The target is a conserved protein from Tepidicaulis marinus.

Target sequence: MSNEDYELALAKVEEAIPSQHKAWVLSRLTYGNEISLSQRIRFLLNYFGDIFGDKSARRKLCWKIVNTRNYLTHYDEGLADEAAKGMQIWVLCRKMETLLQLHLLKELKFSDERIKQIALKSLDMKHALDLKMAKA

Starting minibinder sequence: QDDDDDRSDYVIIIRILAMLKSFSDRIRNSKDDDDREKLLIKYFFALMDALDLFVRIVRRRRR

Modelled complex:
């Protein structure tokens, strides 16, 4: 089973950056993206109230997503203990995909009440929301 | 009028979600632990890029 479709999509995203500026642009986006991305992820998680847990759980989820991204990008040893590993990555991915799906429904003009009902009634979304991070 | 731009943005987001579902299905069906872990990392980065692209699309449409 090949991952070629995924790698093709990533290559197309990266082609949008002029090659002579790619390293500099990606470096600047990495640092700035960390601050701005954390705020964006926190906003997205908080938008639907407690669907992604209480306030503390949403902060921890956001921190775990950002720290895992930074560790896997830079392999900073200071982040190694904070980053998700193994099945924890699957838990993050399922919650992130659910987050995207709910916000897509919002952009498609679904009401917040309808979105909440879909999240609770969809077997796949409910399963993703109920997943727990494995103990370290 | 921005209706055509809105529909194009939706198509892009839907295509990205379909690609992500394909990776999710492959991870569930994977039988090799090493391949599964590599696939998980790629899936995670695809989701990070999709979140970033999605926020950029929404911000552009709301400016």
């Amino acid at each position: 089973m090949s991952n070629e479709d995924y790698e093709l999509a990533l290559a197309k995203v990266e082609e949008a950056i002029p090659s002579q500026h790619k390293a500099w642009v990606l470096s600047r986006l990495t640092y700035g993206n960390e601050i701005s991305l954390s705020q964006r992820i926190r906003f997205l998680l908080n938008y639907f109230g407690d669907i992604f847990g209480d306030k503390s759980a949403r902060r921890k989820l956001c921190w775990k997503i950002v720290n895992t991204r930074n560790y896997l990008t830079h392999y900073d040893e200071g982040l190694a203990d904070e980053a998700a590993k193994g099945m924890q990555i699957w838990v993050l991915c399922r919650k992130m995909e659910t987050l995207l799906q709910l916000h897509l429904l919002k952009e498609l003009k679904f009401s917040d009440e309808r979105i909440k009902q879909i999240a609770l009634k969809s077997l796949d979304m409910k399963h993703a929301l109920d997943l727990k991070m494995a103990k370290a | 009028q921005d209706d055509d731009d809105d529909r194009s943005d939706y198509v892009i987001i839907i295509r990205i979600l379909a690609m992500l579902k394909s990776f999710s299905d492959r991870i569930r069906n994977s039988k090799d632990d090493d391949d599964r872990e590599k696939l998980l990392i790629k899936y995670f980065f695809a989701l990070m890029d999709a979140l970033d692209l999605f926020v950029r699309i929404v911000r552009r449409r709301r400016r």

All structures here were computed rather than measured, as was every judgment of whether a mutation strengthened, weakened or maintained binding.

## Design 1: R28K and F45I

Together, R28K in the binder's first helix and F45I in its second were expected to leave binding about the same. K28 still leaned on the target's W90, but shed both the arginine's salt bridge to target D124 and its closeness to the similarly charged target R94. F45 had rested against target L72, whereas isoleucine only grazed L72 and T73. The starting design remained the template.

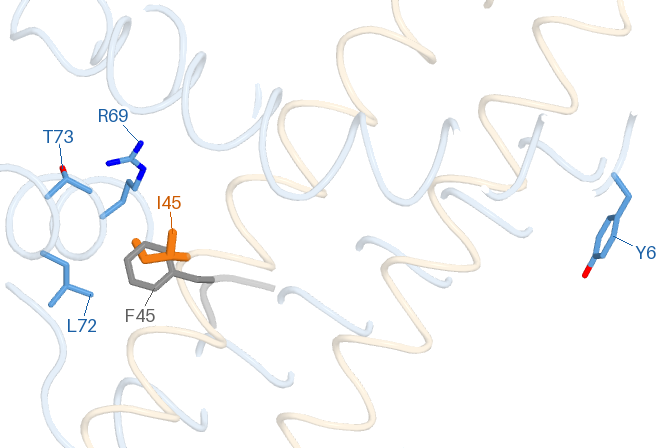
F45I near target R69, L72 and T73, with the old side chain in gray, the new one in orange and target residues in blue. In every panel, a dashed line is a polar contact in that particular model; a bond that most other predictions lack is treated as absent in the text.

## Design 2: F44T

F44T, in the second helix, was expected to hurt and was not kept. The phenylalanine had nestled among the target's I65, T68, R69, L72, I89, C93 and M96, a largely hydrophobic pocket. Threonine made only glancing contact with part of it. A small, polar side chain probably left too much of that space empty.

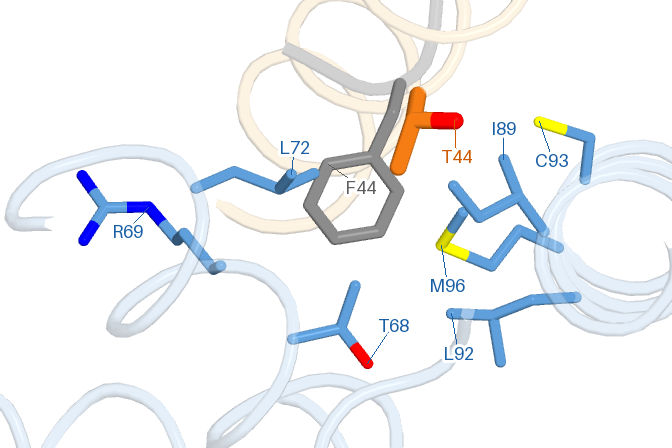
F44T among target residues including L72, I89, C93 and M96.

## Design 3: S24R

The first-helix mutation S24R was expected to help, and this design became the template. Serine had touched only the target's W90. Arginine kept that contact, lay along target R94 and formed salt bridges with target E97 and D124. Reaching these acidic side chains apparently outweighed the cost of sitting near R94's positive charge.

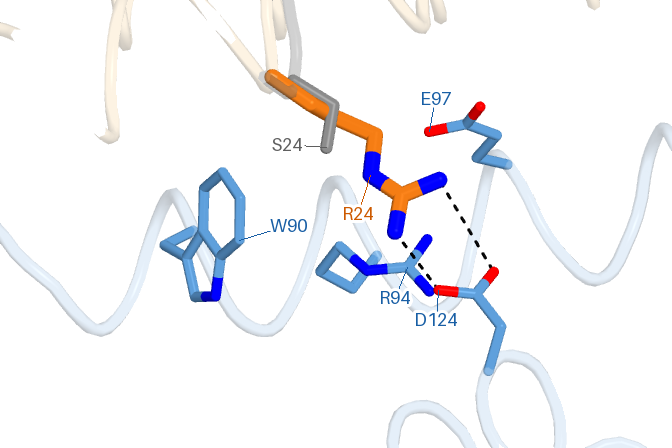
S24R with target W90, R94, E97 and D124.

## Design 4: L40A

Trimming the second helix with L40A was expected to hurt, so the template kept its leucine. L40 had covered the target's G86, I89 and W90, while alanine reached only I89. The binder's R24 and Y43 also lost their packing against W90, and its F44 lost I89. The leucine seemed to help seat its neighbors as well as itself.

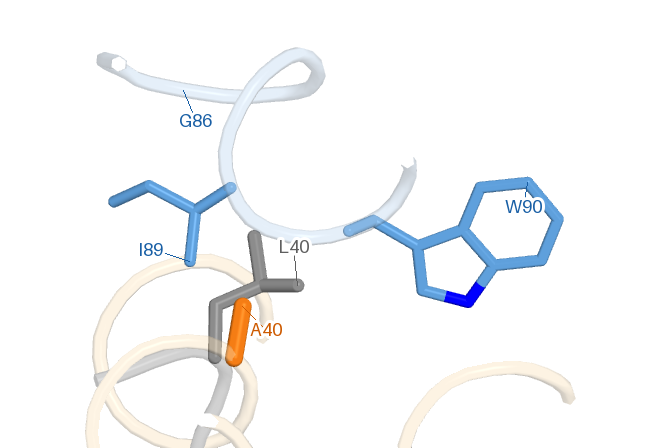
L40A beside target G86, I89 and W90.

## Design 5: F44R and L47E

The second-helix pair F44R and L47E was expected to hurt badly and was discarded. F44 had filled the hydrophobic pocket, and L47 had lain against the target's C93, M96 and E97. With both replaced, the binder could not be placed reliably, so there were no new contacts to read. Burying charges on this greasy surface was a likely problem, especially a glutamate near target E97, though the blame could not be divided.

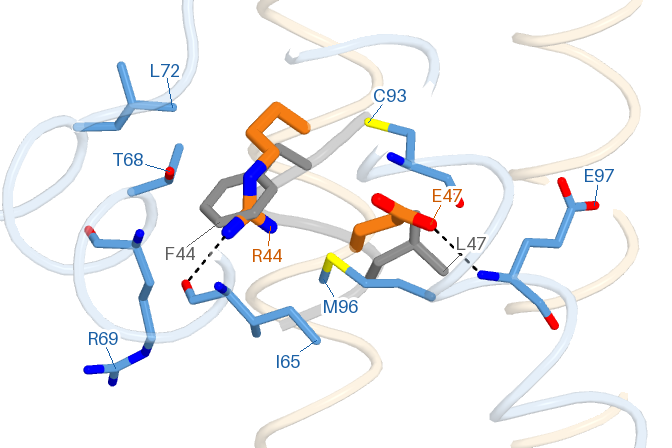
F44R and L47E with target residues including R69, L72, C93, M96 and E97.

## Design 6: I27A and F44I

Combining I27A in the first helix with F44I was expected to hurt severely, and the template stood. Alanine scarcely reached the target's W90, which I27 had pressed against. I44 touched target I89, L92, C93 and M96 but missed the side of the pocket formed by I65, T68, R69 and L72. Binder R24 also lost its bridge to target D124. Hydrophobicity alone may not have sufficed at position 44, but I27A could have shared the responsibility.

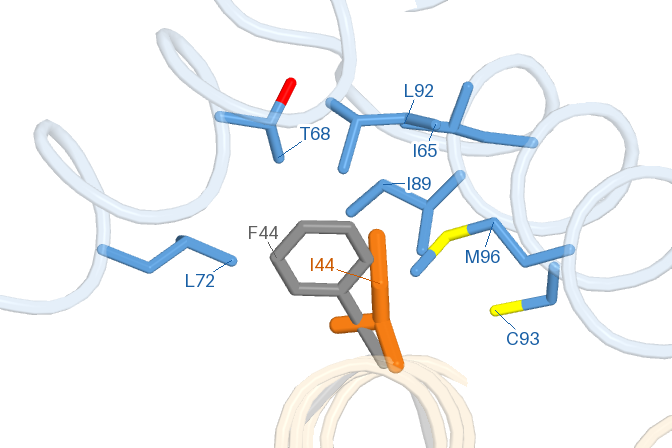
F44I amid target I65, T68, L72, I89, L92, C93 and M96.

## Design 7: D49E

No real change in binding was predicted for D49E, and the template kept its aspartate. Neither side chain at this second-helix position made lasting contact with the target, so lengthening it while preserving the charge probably had little to affect.

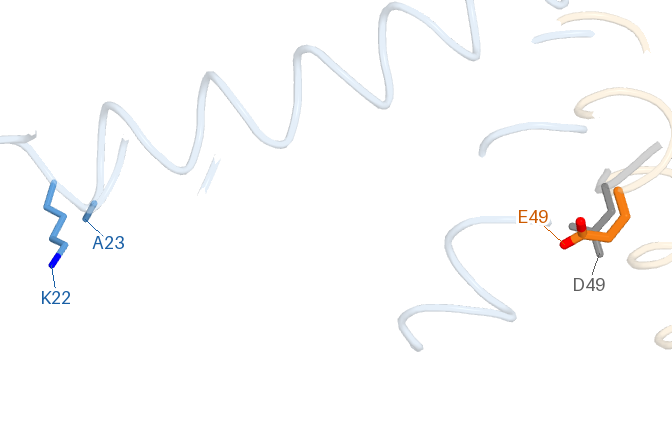
D49E shown with target K22 and A23.

## Design 8: R24D and R61D

Reversing two charges with R24D and R61D was expected to hurt, and both arginines stayed. D24 made a hydrogen bond to the target's W90, but the salt bridges to target E97 and D124 were gone. At the end of the second helix, D61 lost the bridge that R61 had made to target E107. Both sites faced acidic partners, which plausibly explained the result, although their separate costs were unknown.

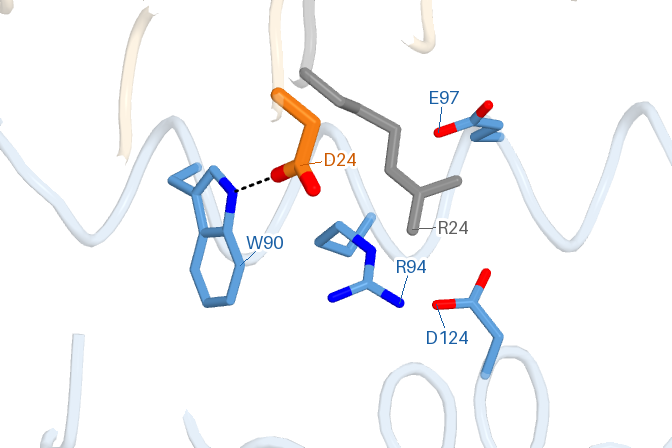
R24D near target W90, R94, E97 and D124.

## Design 9: L40F

L40F was expected to hurt and was set aside. Phenylalanine retained the leucine's contacts with target G86, I89 and W90 and added M87, while binder E37 gained a hydrogen bond to the G86 backbone. However, binder L17 came away from target Q101, and binder R24 stopped packing against target R94. The ring may have nudged the first helix out of place. With alanine also faring worse, this site appeared to prefer a medium-sized side chain.

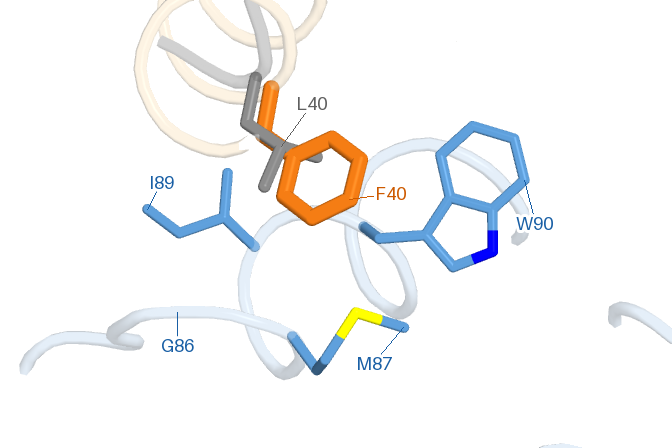
L40F next to target G86, M87, I89 and W90.

## Design 10: F45M

With F45M, predicted binding held steady, and the template was unchanged. Methionine preserved the contact with the target's L72 and added R69, while binder F44 picked up target L92. As the earlier isoleucine had suggested, position 45 seemed to accept hydrophobic side chains of various shapes.

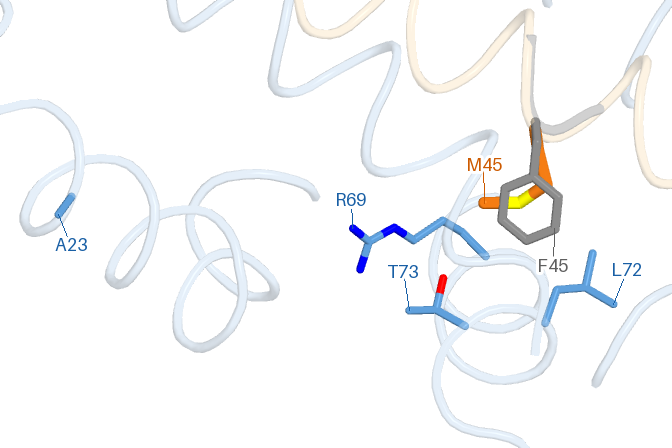
F45M alongside target R69, L72 and T73.

## Design 11: V58Y

V58Y, late in the second helix, was expected neither to help nor to hurt, and it was not adopted. Valine had touched the target's E107. Tyrosine spread over target F43, L44, H103 and E107 and hydrogen-bonded to H103. The contacts did not explain why this broader reach brought no benefit.

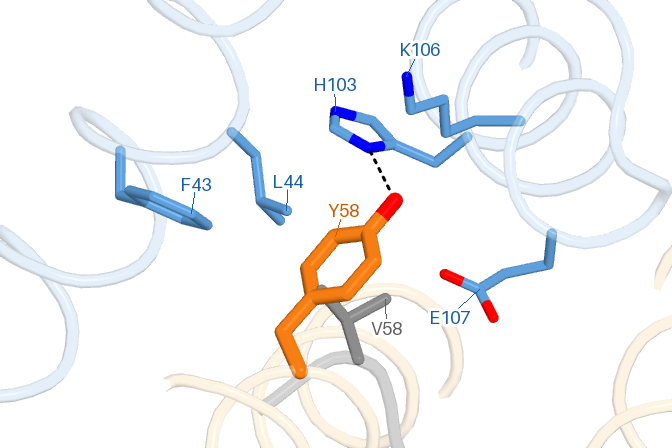
V58Y with target F43, L44, H103 and E107.

## Design 12: L20F

The first-helix mutation L20F was expected to make little difference, so leucine stayed. L20 had only brushed the target's E97, while phenylalanine settled against both E97 and L100. Binder R24 lost its salt bridge to target D124, which may have offset the extra packing.

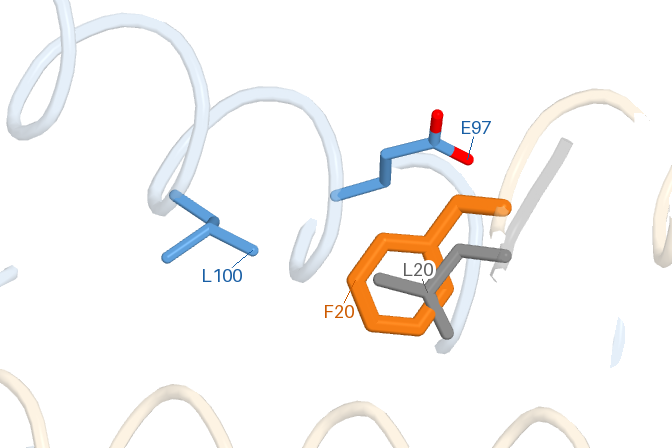
L20F beside target E97 and L100.

## Design 13: F54Y and R59Q

Predicted binding was essentially unchanged by the second-helix pair F54Y and R59Q, and neither was retained. F54 had sat against the target's L100, H103, L104 and E107. Tyrosine traded L104 for L44 and formed hydrogen bonds to E107 and the H103 backbone. Q59 skimmed target R40, where R59 had no consistent contact in the template. The new hydrogen bonds may have merely replaced ones made with water.

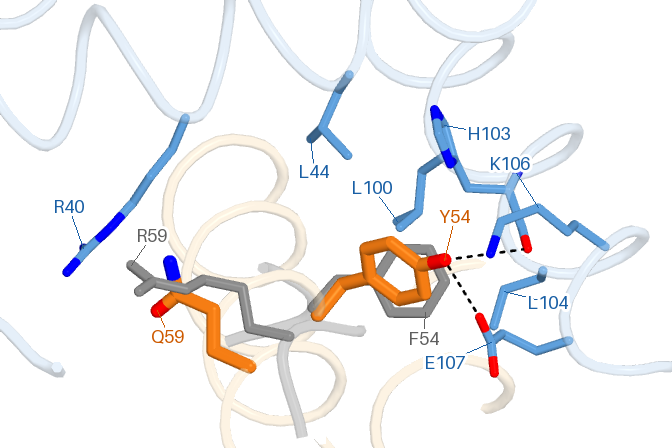
F54Y and R59Q with target R40, L44, L100, H103, L104 and E107.

## Design 14: F54L and R63Q

F54L together with R63Q was expected to help, and both joined S24R in the new template. L54 kept the target's L100 and H103, gave up L104 and E107, and gained L44. Nearby, binder L51 gained target L44 and L99, although binder R24 lost its bridge to target D124. Position 63, in the binder's tail, stayed clear of the target before and after. The smaller leucine may have let the helix settle more snugly, but neither mutation was tested alone.

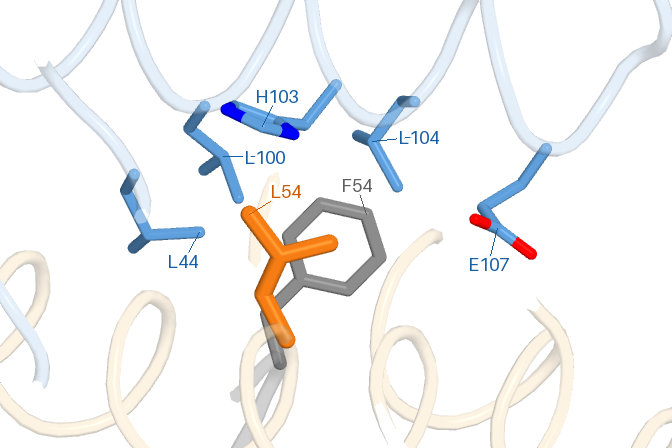
F54L among target L44, L100, H103, L104 and E107.

## Design 15: L20V

L20V was expected to leave binding much as it was and was not carried forward. In this template L20 rested on the target's E97, which valine hardly reached, while binder R24 regained its bridge to target D124. Since larger and smaller side chains both fared like leucine, position 20 probably contributed little.

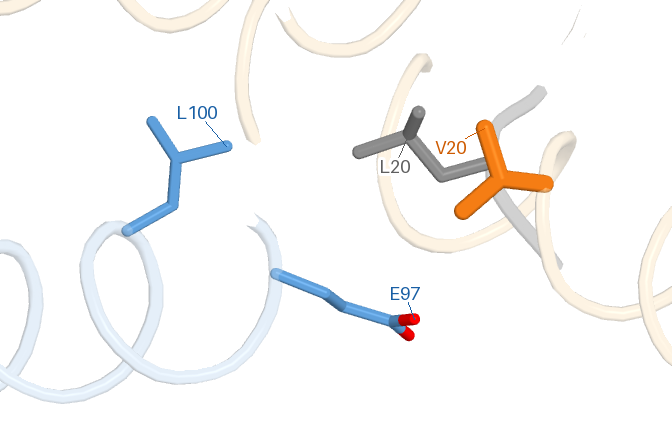
L20V near target E97 and L100.

## Design 16: I41Q

The prediction for I41Q, in the second helix, was no appreciable change, and isoleucine remained. Glutamine maintained the contact with the target's L72 and added a hydrogen bond to target Y75. Its tolerance of a polar group suggested that this position lay at the rim of the hydrophobic patch.

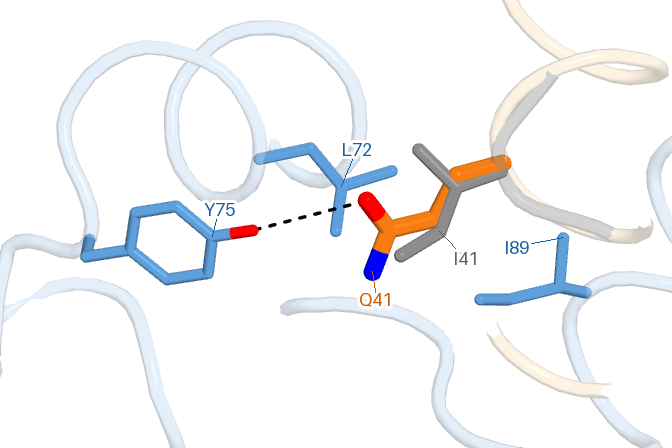
I41Q with target L72, Y75 and I89.

## Design 17: V55I

V55I was expected to be neutral, leaving the template as it was. Both second-helix side chains lay against the target's R40 and L44, so the extra methyl group found no new partner. Binder L51 lost its contact with target L44, with no evident cost overall.

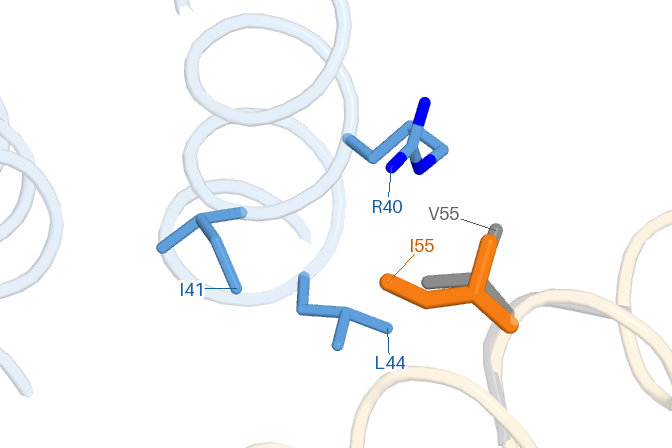
V55I next to target R40, I41 and L44.

## Design 18: I13L and D52S

Pairing I13L with D52S was expected to have little effect, and neither was kept. In the first helix, I13's contact with the target's L104 gave way to light touches on L100 and L104. In the second, serine lost D52's salt bridge to target R40. That bridge seemed dispensable, at least in this combination.

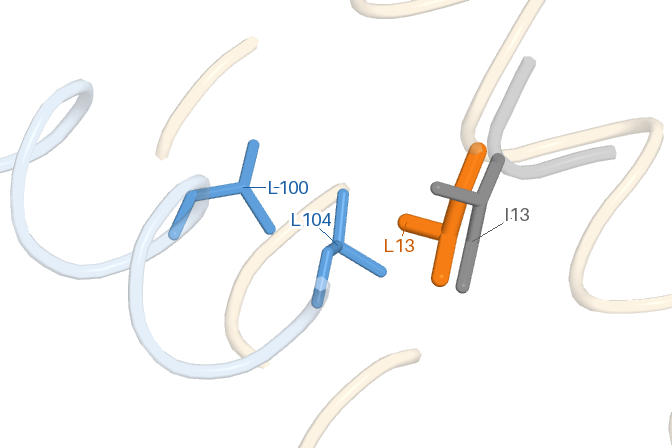
I13L beside target L100 and L104.

## Design 19: Y10I and Y43W

Y10I and Y43W left predicted binding about level, and the template held. In the first helix, I10 reached the target's L108, where tyrosine had no stable partner in the template. In the second, W43 preserved the contacts with target W90 and C93 and added R94, but lacked Y43's hydrogen bond to target E97. These gains and losses may have balanced.

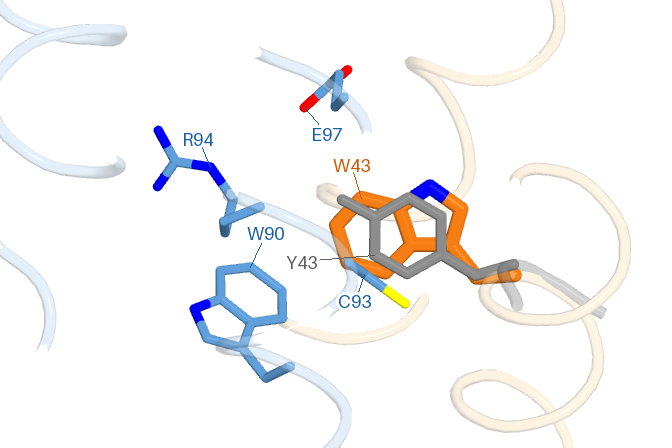
Y43W with target W90, C93, R94 and E97, with the old binder overlaid on the new pose.

## The final design

The best overall was design 14, carrying S24R, F54L and R63Q. It was expected to bind better than the starting minibinder, and its interface was modelled with confidence.

Final sequence: QDDDDDRSDYVIIIRILAMLKSFRDRIRNSKDDDDREKLLIKYFFALMDALDLLVRIVRRRRQ

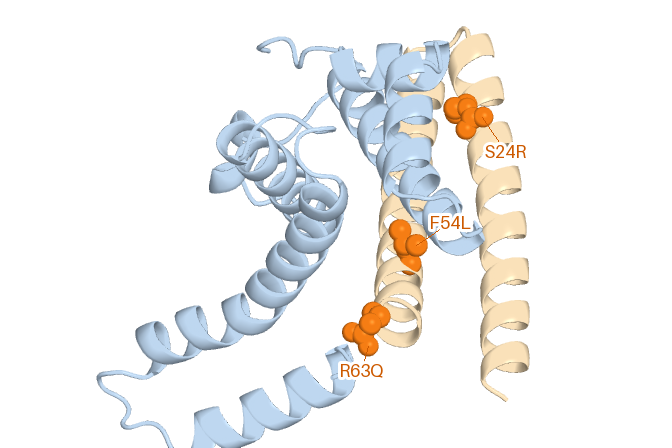
The whole final complex, with the target in pale blue, the binder in pale orange and the side chains that differ from the start as orange spheres.

## What this target wants

The predictions favored a hydrophobic face on the binder's second helix, anchored by F44 in the pocket around target I65, L72, C93 and M96. Every design that replaced this ring fared worse, though only threonine was tested alone. At binder position 40, against target I89 and W90, leucine did better than either alanine or phenylalanine. Binder L47, M48 and L51 continued the face across target M96, but their individual contributions were not tested. Leucine at binder position 54, beside target L44, L100 and H103, was favored in combination with R63Q.

Around this core, the predictions favored arginine at binder position 24, where it could lie against target W90 and pair with target E97. Binder I27 on target W90 and binder R61 opposite target E107 looked worth keeping, though each was changed only alongside another mutation. Binder positions 20, 41, 45, 49, 55 and 58 tolerated the replacements tried, and extra contacts there brought no predicted gain.

The changes to avoid, by these predictions, were shrinking the binder's F44, making its L40 much smaller or bulkier, putting charges into the hydrophobic core, and facing the target's acidic residues with more acids.